Scientist: The target is a TusA-related sulfurtransferase from Halanaerobium: MTIVIDCIGDPCPLPLIKTERRLRKLNSGEQICLQIDHNCALNIIPEWARKKGFQVKVEKTPYLEWNIYIKKVQKKQVQEEVVLKEQKNQ

The starting minibinder is: PPPSEAEMRAGIEALAEEVRKDPEFRAVMRDLKDALKNDPSQVKERIRALRRLMVAKGLNGLLEQVSELFHSERFMRMLGERLEEEL

Colleague: All structures and binding effects here are computed, and would need experiments to confirm them.

Scientist: The first design has R52L and E68T. Binder R52 rests on target Y63 and forms a salt bridge with target E65, while binder E68 hydrogen-bonds to target H38 and N39. Can I order it without worrying about losing binding?

Colleague: No, predicted binding drops sharply. No reliable pose emerges, so the new contacts are unknown. Leucine cannot keep the salt bridge and threonine may be too short for the hydrogen bonds, so either could be responsible.

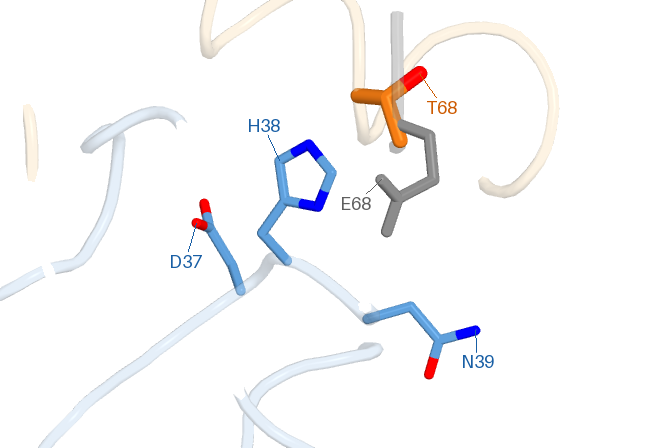
E68T beside target D37, H38 and N39, with the old side chain gray, the new one orange and target residues blue. In every panel, a dashed line is a polar contact in that particular model; the text counts only contacts that most of the models share.

Scientist: Binder R48 pairs with target D6 and lies against target I8. Suppose R48N were present, with R52E replacing the partner of target E65. Would this become a poorer binder?

Colleague: Yes, a far poorer one in the prediction, with no dependable placement. Both positive charges go, and the new glutamate may repel target E65.

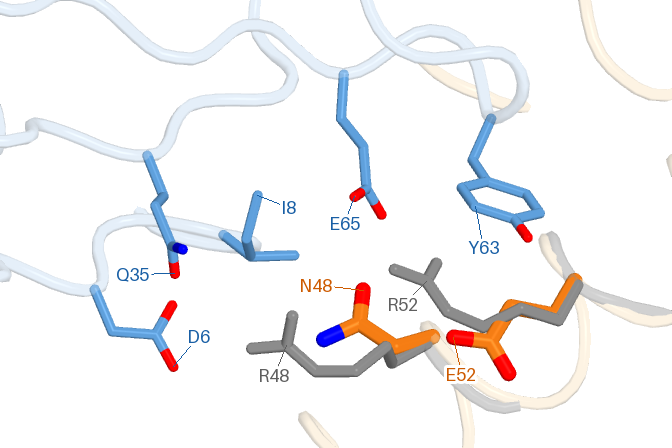
R48N and R52E laid onto the earlier pose, near target D6, I8, Y63 and E65.

Scientist: Binder E64 only grazes target L64, while binder E68 bonds to target H38 and N39. Does E64Q with E68I reduce affinity?

Colleague: Yes, modelled affinity decreases. Binder Q64 still grazes target L64, and binder I68 touches target H38 without the hydrogen bonds. Binder K44 also loses its salt bridge to target D10. The lost polar contacts are the likely cause, though the mutations aren't separated.

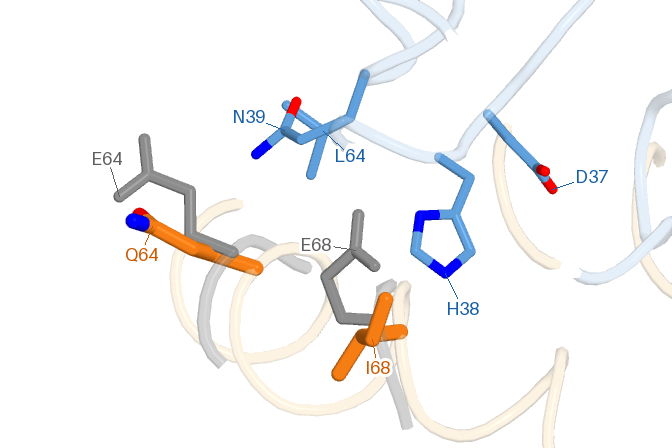
E68I and E64Q with target D37, H38, N39 and L64.

Scientist: Binder R51 lies against target D37 and E65, forming a salt bridge with the former and a hydrogen bond to the target's Y63 backbone. Should R51V be considered a gain-of-binding variant?

Colleague: No, it is predicted to lose heavily, and no clear complex forms. A short, uncharged valine presumably can neither reach nor complement those acidic residues.

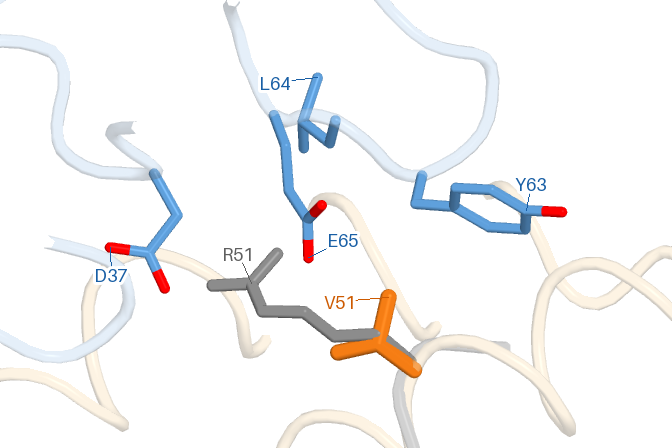
R51V laid onto the earlier pose, near target D37, Y63, L64 and E65.

Scientist: R48N with E64V changes the arginine on target D6 and I8 and the glutamate skimming target L64. Good idea or bad idea for binding?

Colleague: Bad idea; computed binding falls steeply, and the pose is uncertain. Losing the charge pair with target D6 is a plausible reason, but E64V may contribute.

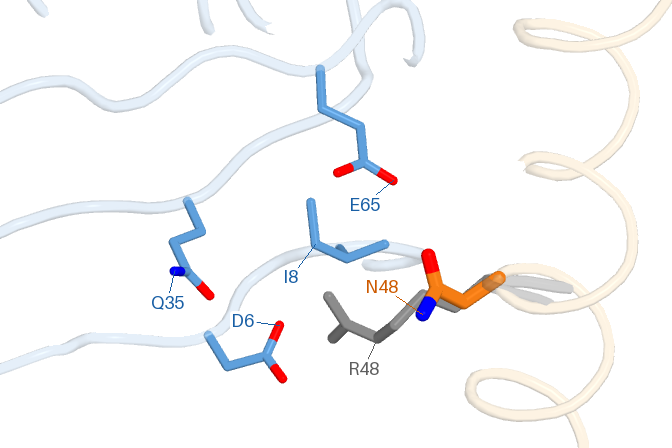
R48N laid onto the earlier pose, near target D6, I8, Q35 and E65.

Scientist: R52K keeps the positive charge facing target Y63 and E65. Is it an improvement or a regression over the current lead, still the starting design?

Colleague: A predicted regression. Binder K52 touches target Y63, but target E65 now pairs with binder R48 instead. Binder R51 also loses its bond to the target's Y63 backbone. Arginine's reach and broad charged tip seem to matter beyond charge alone.

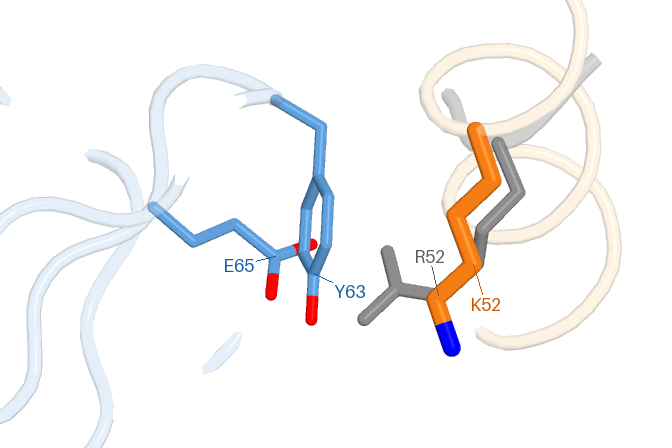
R52K with target Y63 and E65.

Scientist: Binder H71 sits against target G9, D37 and H38, hydrogen-bonding to that aspartate's side chain and backbone. Can I order H71Y, plus R52I opposite target Y63 and E65, without losing binding?

Colleague: No, expect a large drop. The binder can't be placed with confidence. Isoleucine gives up the salt bridge, and tyrosine may be too bulky among those target loops.

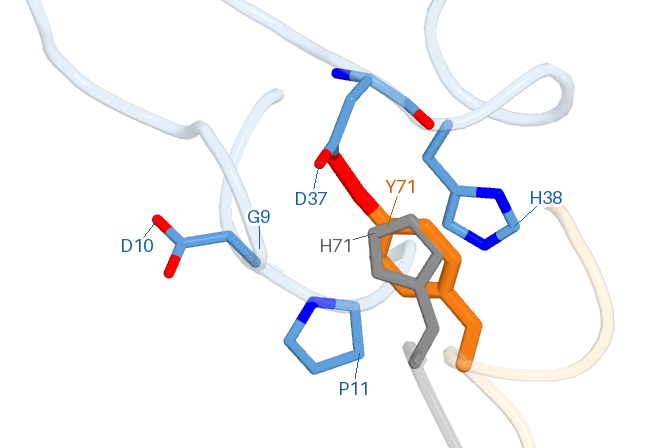
H71Y with target G9, D10, P11, D37 and H38.

Scientist: Binder L63 nestles against target Y63 and L64. Suppose L63F were present. Would the binder be poorer?

Colleague: Yes, much poorer by prediction, without a trustworthy pose. Phenylalanine is still hydrophobic, so the trouble is probably fitting its wide, rigid ring.

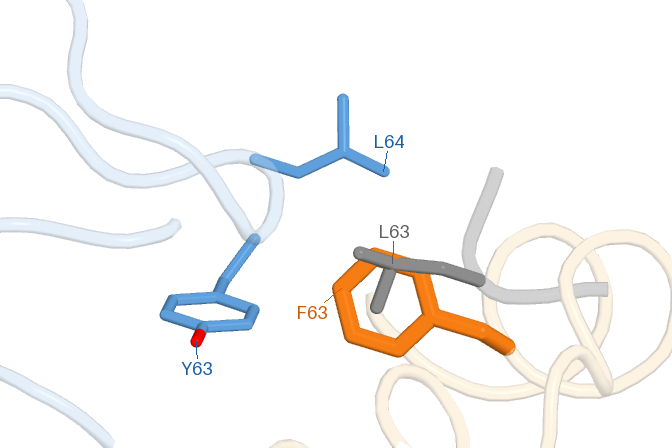
Binder L63F with target Y63 and L64.

Scientist: L63M changes that same leucine, and V19A changes a helix 1 residue with no steady target contact. Does the pair reduce affinity?

Colleague: No, predicted affinity increases, and this becomes the current lead. Binder M63 keeps both target Y63 and L64 as neighbours. Binder R48 gains a hydrogen bond to target Q35, and binder R51 trades its backbone bond with target Y63 for packing against it. Binder K44 also comes near the like-charged target K18. Flexible methionine may fit this patch better, but V19A could share the credit.

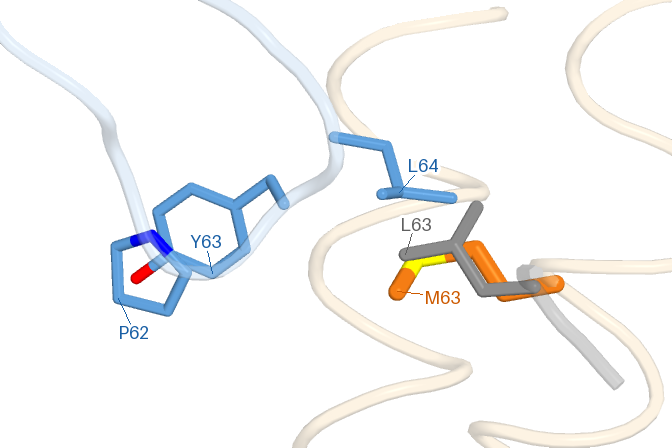
Binder L63M with target P62, Y63 and L64.

Scientist: In this lead, binder S67 just brushes target L64, and binder R52 still meets target Y63 and E65. Should R52Y with S67R count as a gain-of-binding variant?

Colleague: No, it shows a large computed loss and no settled pose. Tyrosine cannot replace the salt bridge, and arginine may crowd the space serine occupied.

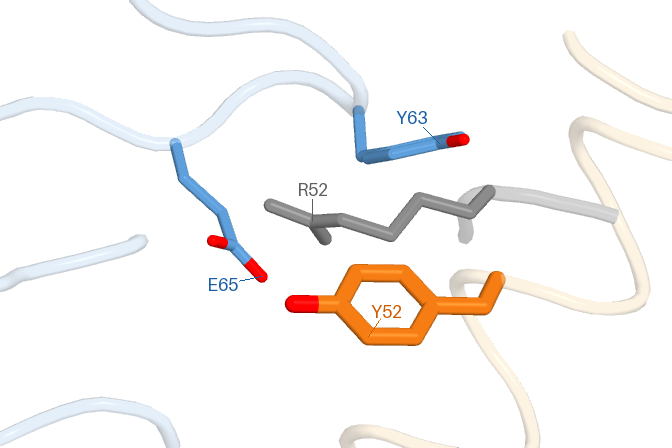
R52Y with target Y63 and E65.

Scientist: Binder K44 bonds to the target's D6 backbone, touches its I8 and pairs with its D10. Binder R48 engages target D6, I8 and Q35. K44Q with R48E: good idea or bad idea?

Colleague: Bad idea; predicted binding plunges, leaving no credible arrangement. Removing two positive charges and adding a negative one probably clashes with this acidic stretch of the target.

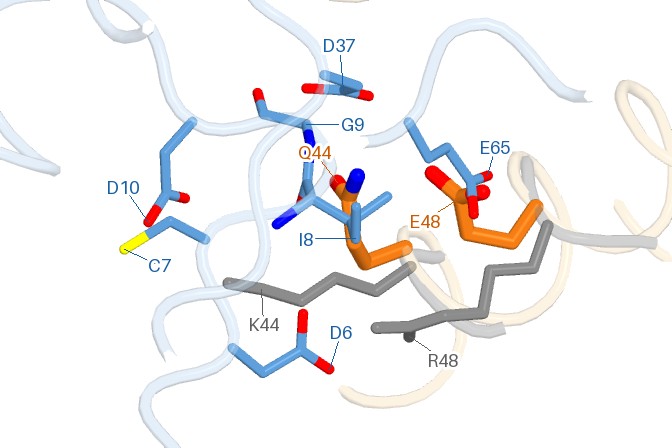
K44Q and R48E laid onto the earlier pose, near target D6, I8, D10 and E65.

Scientist: S67E alone replaces the serine lightly touching target L64. Is that an improvement or a regression over the current lead?

Colleague: A major predicted regression, with no reliable pose to inspect. Serine's slight contact doesn't explain it. Glutamate may be too large here, or be repelled by nearby target D37.

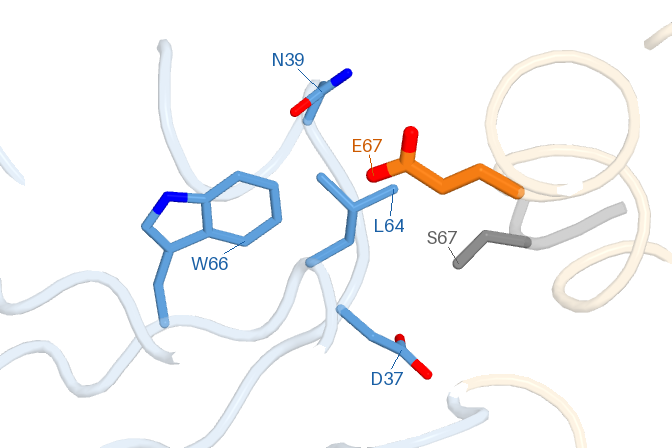
S67E with target D37, N39, L64 and W66.

Scientist: R48M replaces the partner of target D6, I8 and Q35, and S67T adds a methyl group beside target L64. Can I order these without risking binding?

Colleague: No, binding is expected to fall a long way, and the docking is unresolved. Methionine might still cover target I8, but it lacks arginine's charge and hydrogen-bond donors. Threonine's branch could also be a problem.

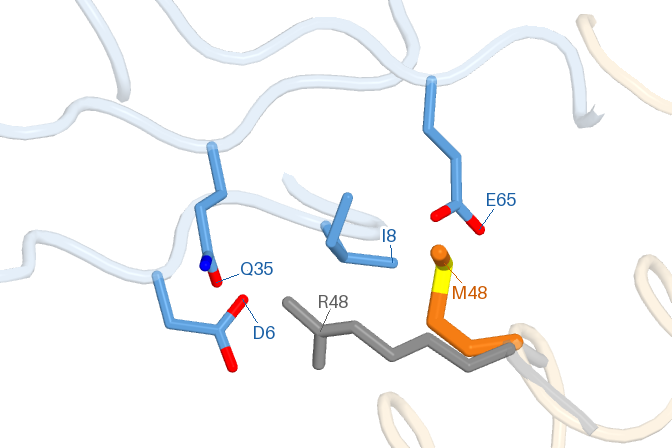
R48M laid onto the earlier pose, near target D6, I8, Q35 and E65.

Scientist: Binder E45 sits close to target D6, acid facing acid. Suppose E45D were present. Would that make a poorer binder?

Colleague: No, a far better one by prediction, so it joins V19A and L63M in the current lead. Binder D45 remains near target D6. Binder K44 shifts its backbone hydrogen bond from target D6 to target I8, and binder I47 now packs against that isoleucine too. The shorter acid may let helix 3 seat better, even though the like charges stay close.

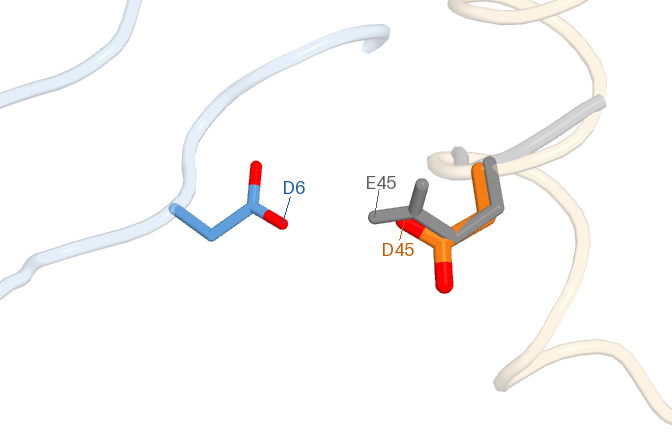
E45D with target D6.

Scientist: Binder R51 now pairs with target D37 and E65 and lies on target Y63, while binder R48 keeps target D6, I8 and Q35. Does R48Y with R51N reduce affinity?

Colleague: Yes, modelled affinity decreases greatly, and no convincing complex appears. Neither replacement can form a salt bridge, which likely leaves the target's acids short of partners.

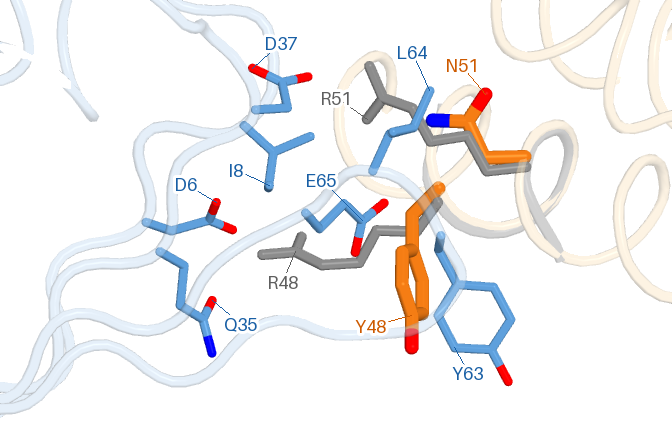
R51N and R48Y laid onto the earlier pose, near target D6, I8, D37, Y63 and E65.

Scientist: Binder L53, on helix 3, makes no lasting contact with the target. Should L53F be considered a gain-of-binding variant?

Colleague: No, it loses predicted binding. Binder F53 makes no lasting contact either, so the interface offers no explanation. The larger ring might disturb the binder's own packing.

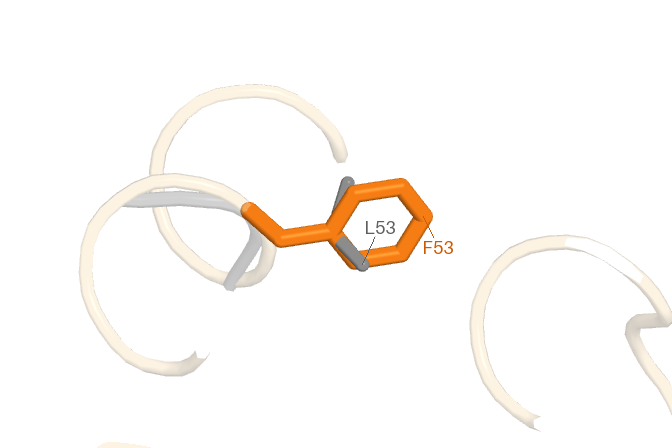
L53F, with no target residue near enough to draw.

Scientist: Binder H71 touches target G9, P11 and H38 and bonds to target D37, while binder R82 has no steady target partner. H71N with R82E: good idea or bad idea?

Colleague: Good idea; predicted affinity rises, and both are carried forward. Binder N71 still bonds to the target's D37 side chain and touches its H38, but now reaches the backbone of target D10 rather than D37. Binder E68 loses its hydrogen bond to target H38. The compact amide may suit these loops, although R82E's contribution can't be separated.

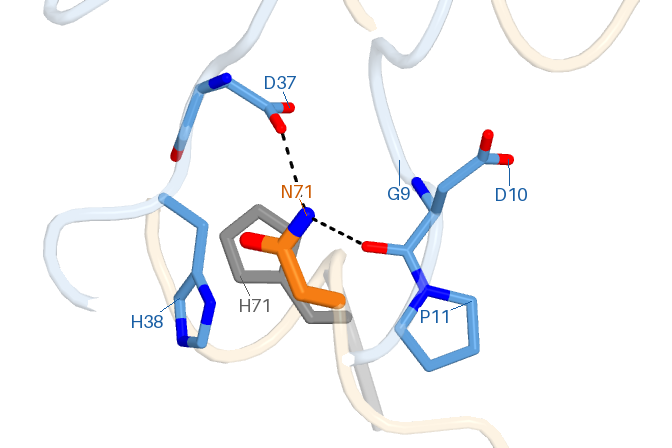
H71N with target G9, D10, P11, D37 and H38.

Scientist: Which design is best overall?

Colleague: The one with V19A, E45D, L63M, H71N and R82E, which has a confidently modelled interface and is predicted to bind far better than the start: PPPSEAEMRAGIEALAEEARKDPEFRAVMRDLKDALKNDPSQVKDRIRALRRLMVAKGLNGLMEQVSELFNSERFMRMLGEELEEEL

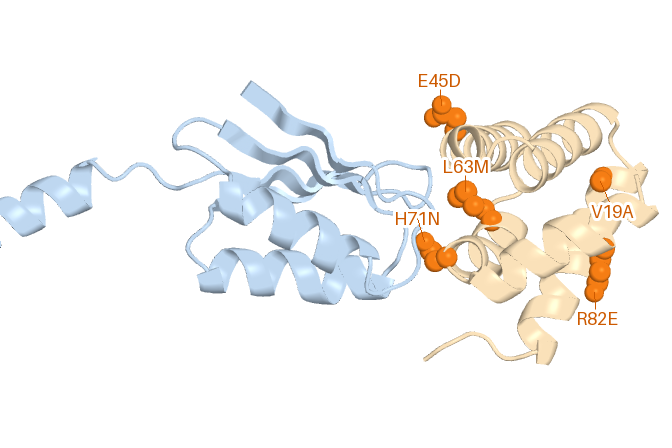
The final complex, with the target pale blue, the binder pale orange and the changed side chains as orange spheres.

Scientist: So what does this target want from a binder?

Colleague: The predictions favor long, positive side chains along helix 3: binder K44 for target D10, R48 for target D6, R51 for target D37 and E65, and R52 for target E65, where even lysine falls short. They also favor hydrophobic contacts alongside, with binder I47 on target I8, V55 on target Y63, and a flexible M63 on target Y63 and L64.

Elsewhere on helix 4 they favor hydrogen bonding, from binder E68 to target N39 and from a compact N71 to target D10 and D37. Binder M63 and N71 each arrive with a second mutation, so the shorter acid at binder position 45 is the only isolated gain.

They argue against replacing the interface arginines, putting large aromatic rings at binder positions 53 or 63 and possibly 71, or enlarging binder S67, especially to glutamate.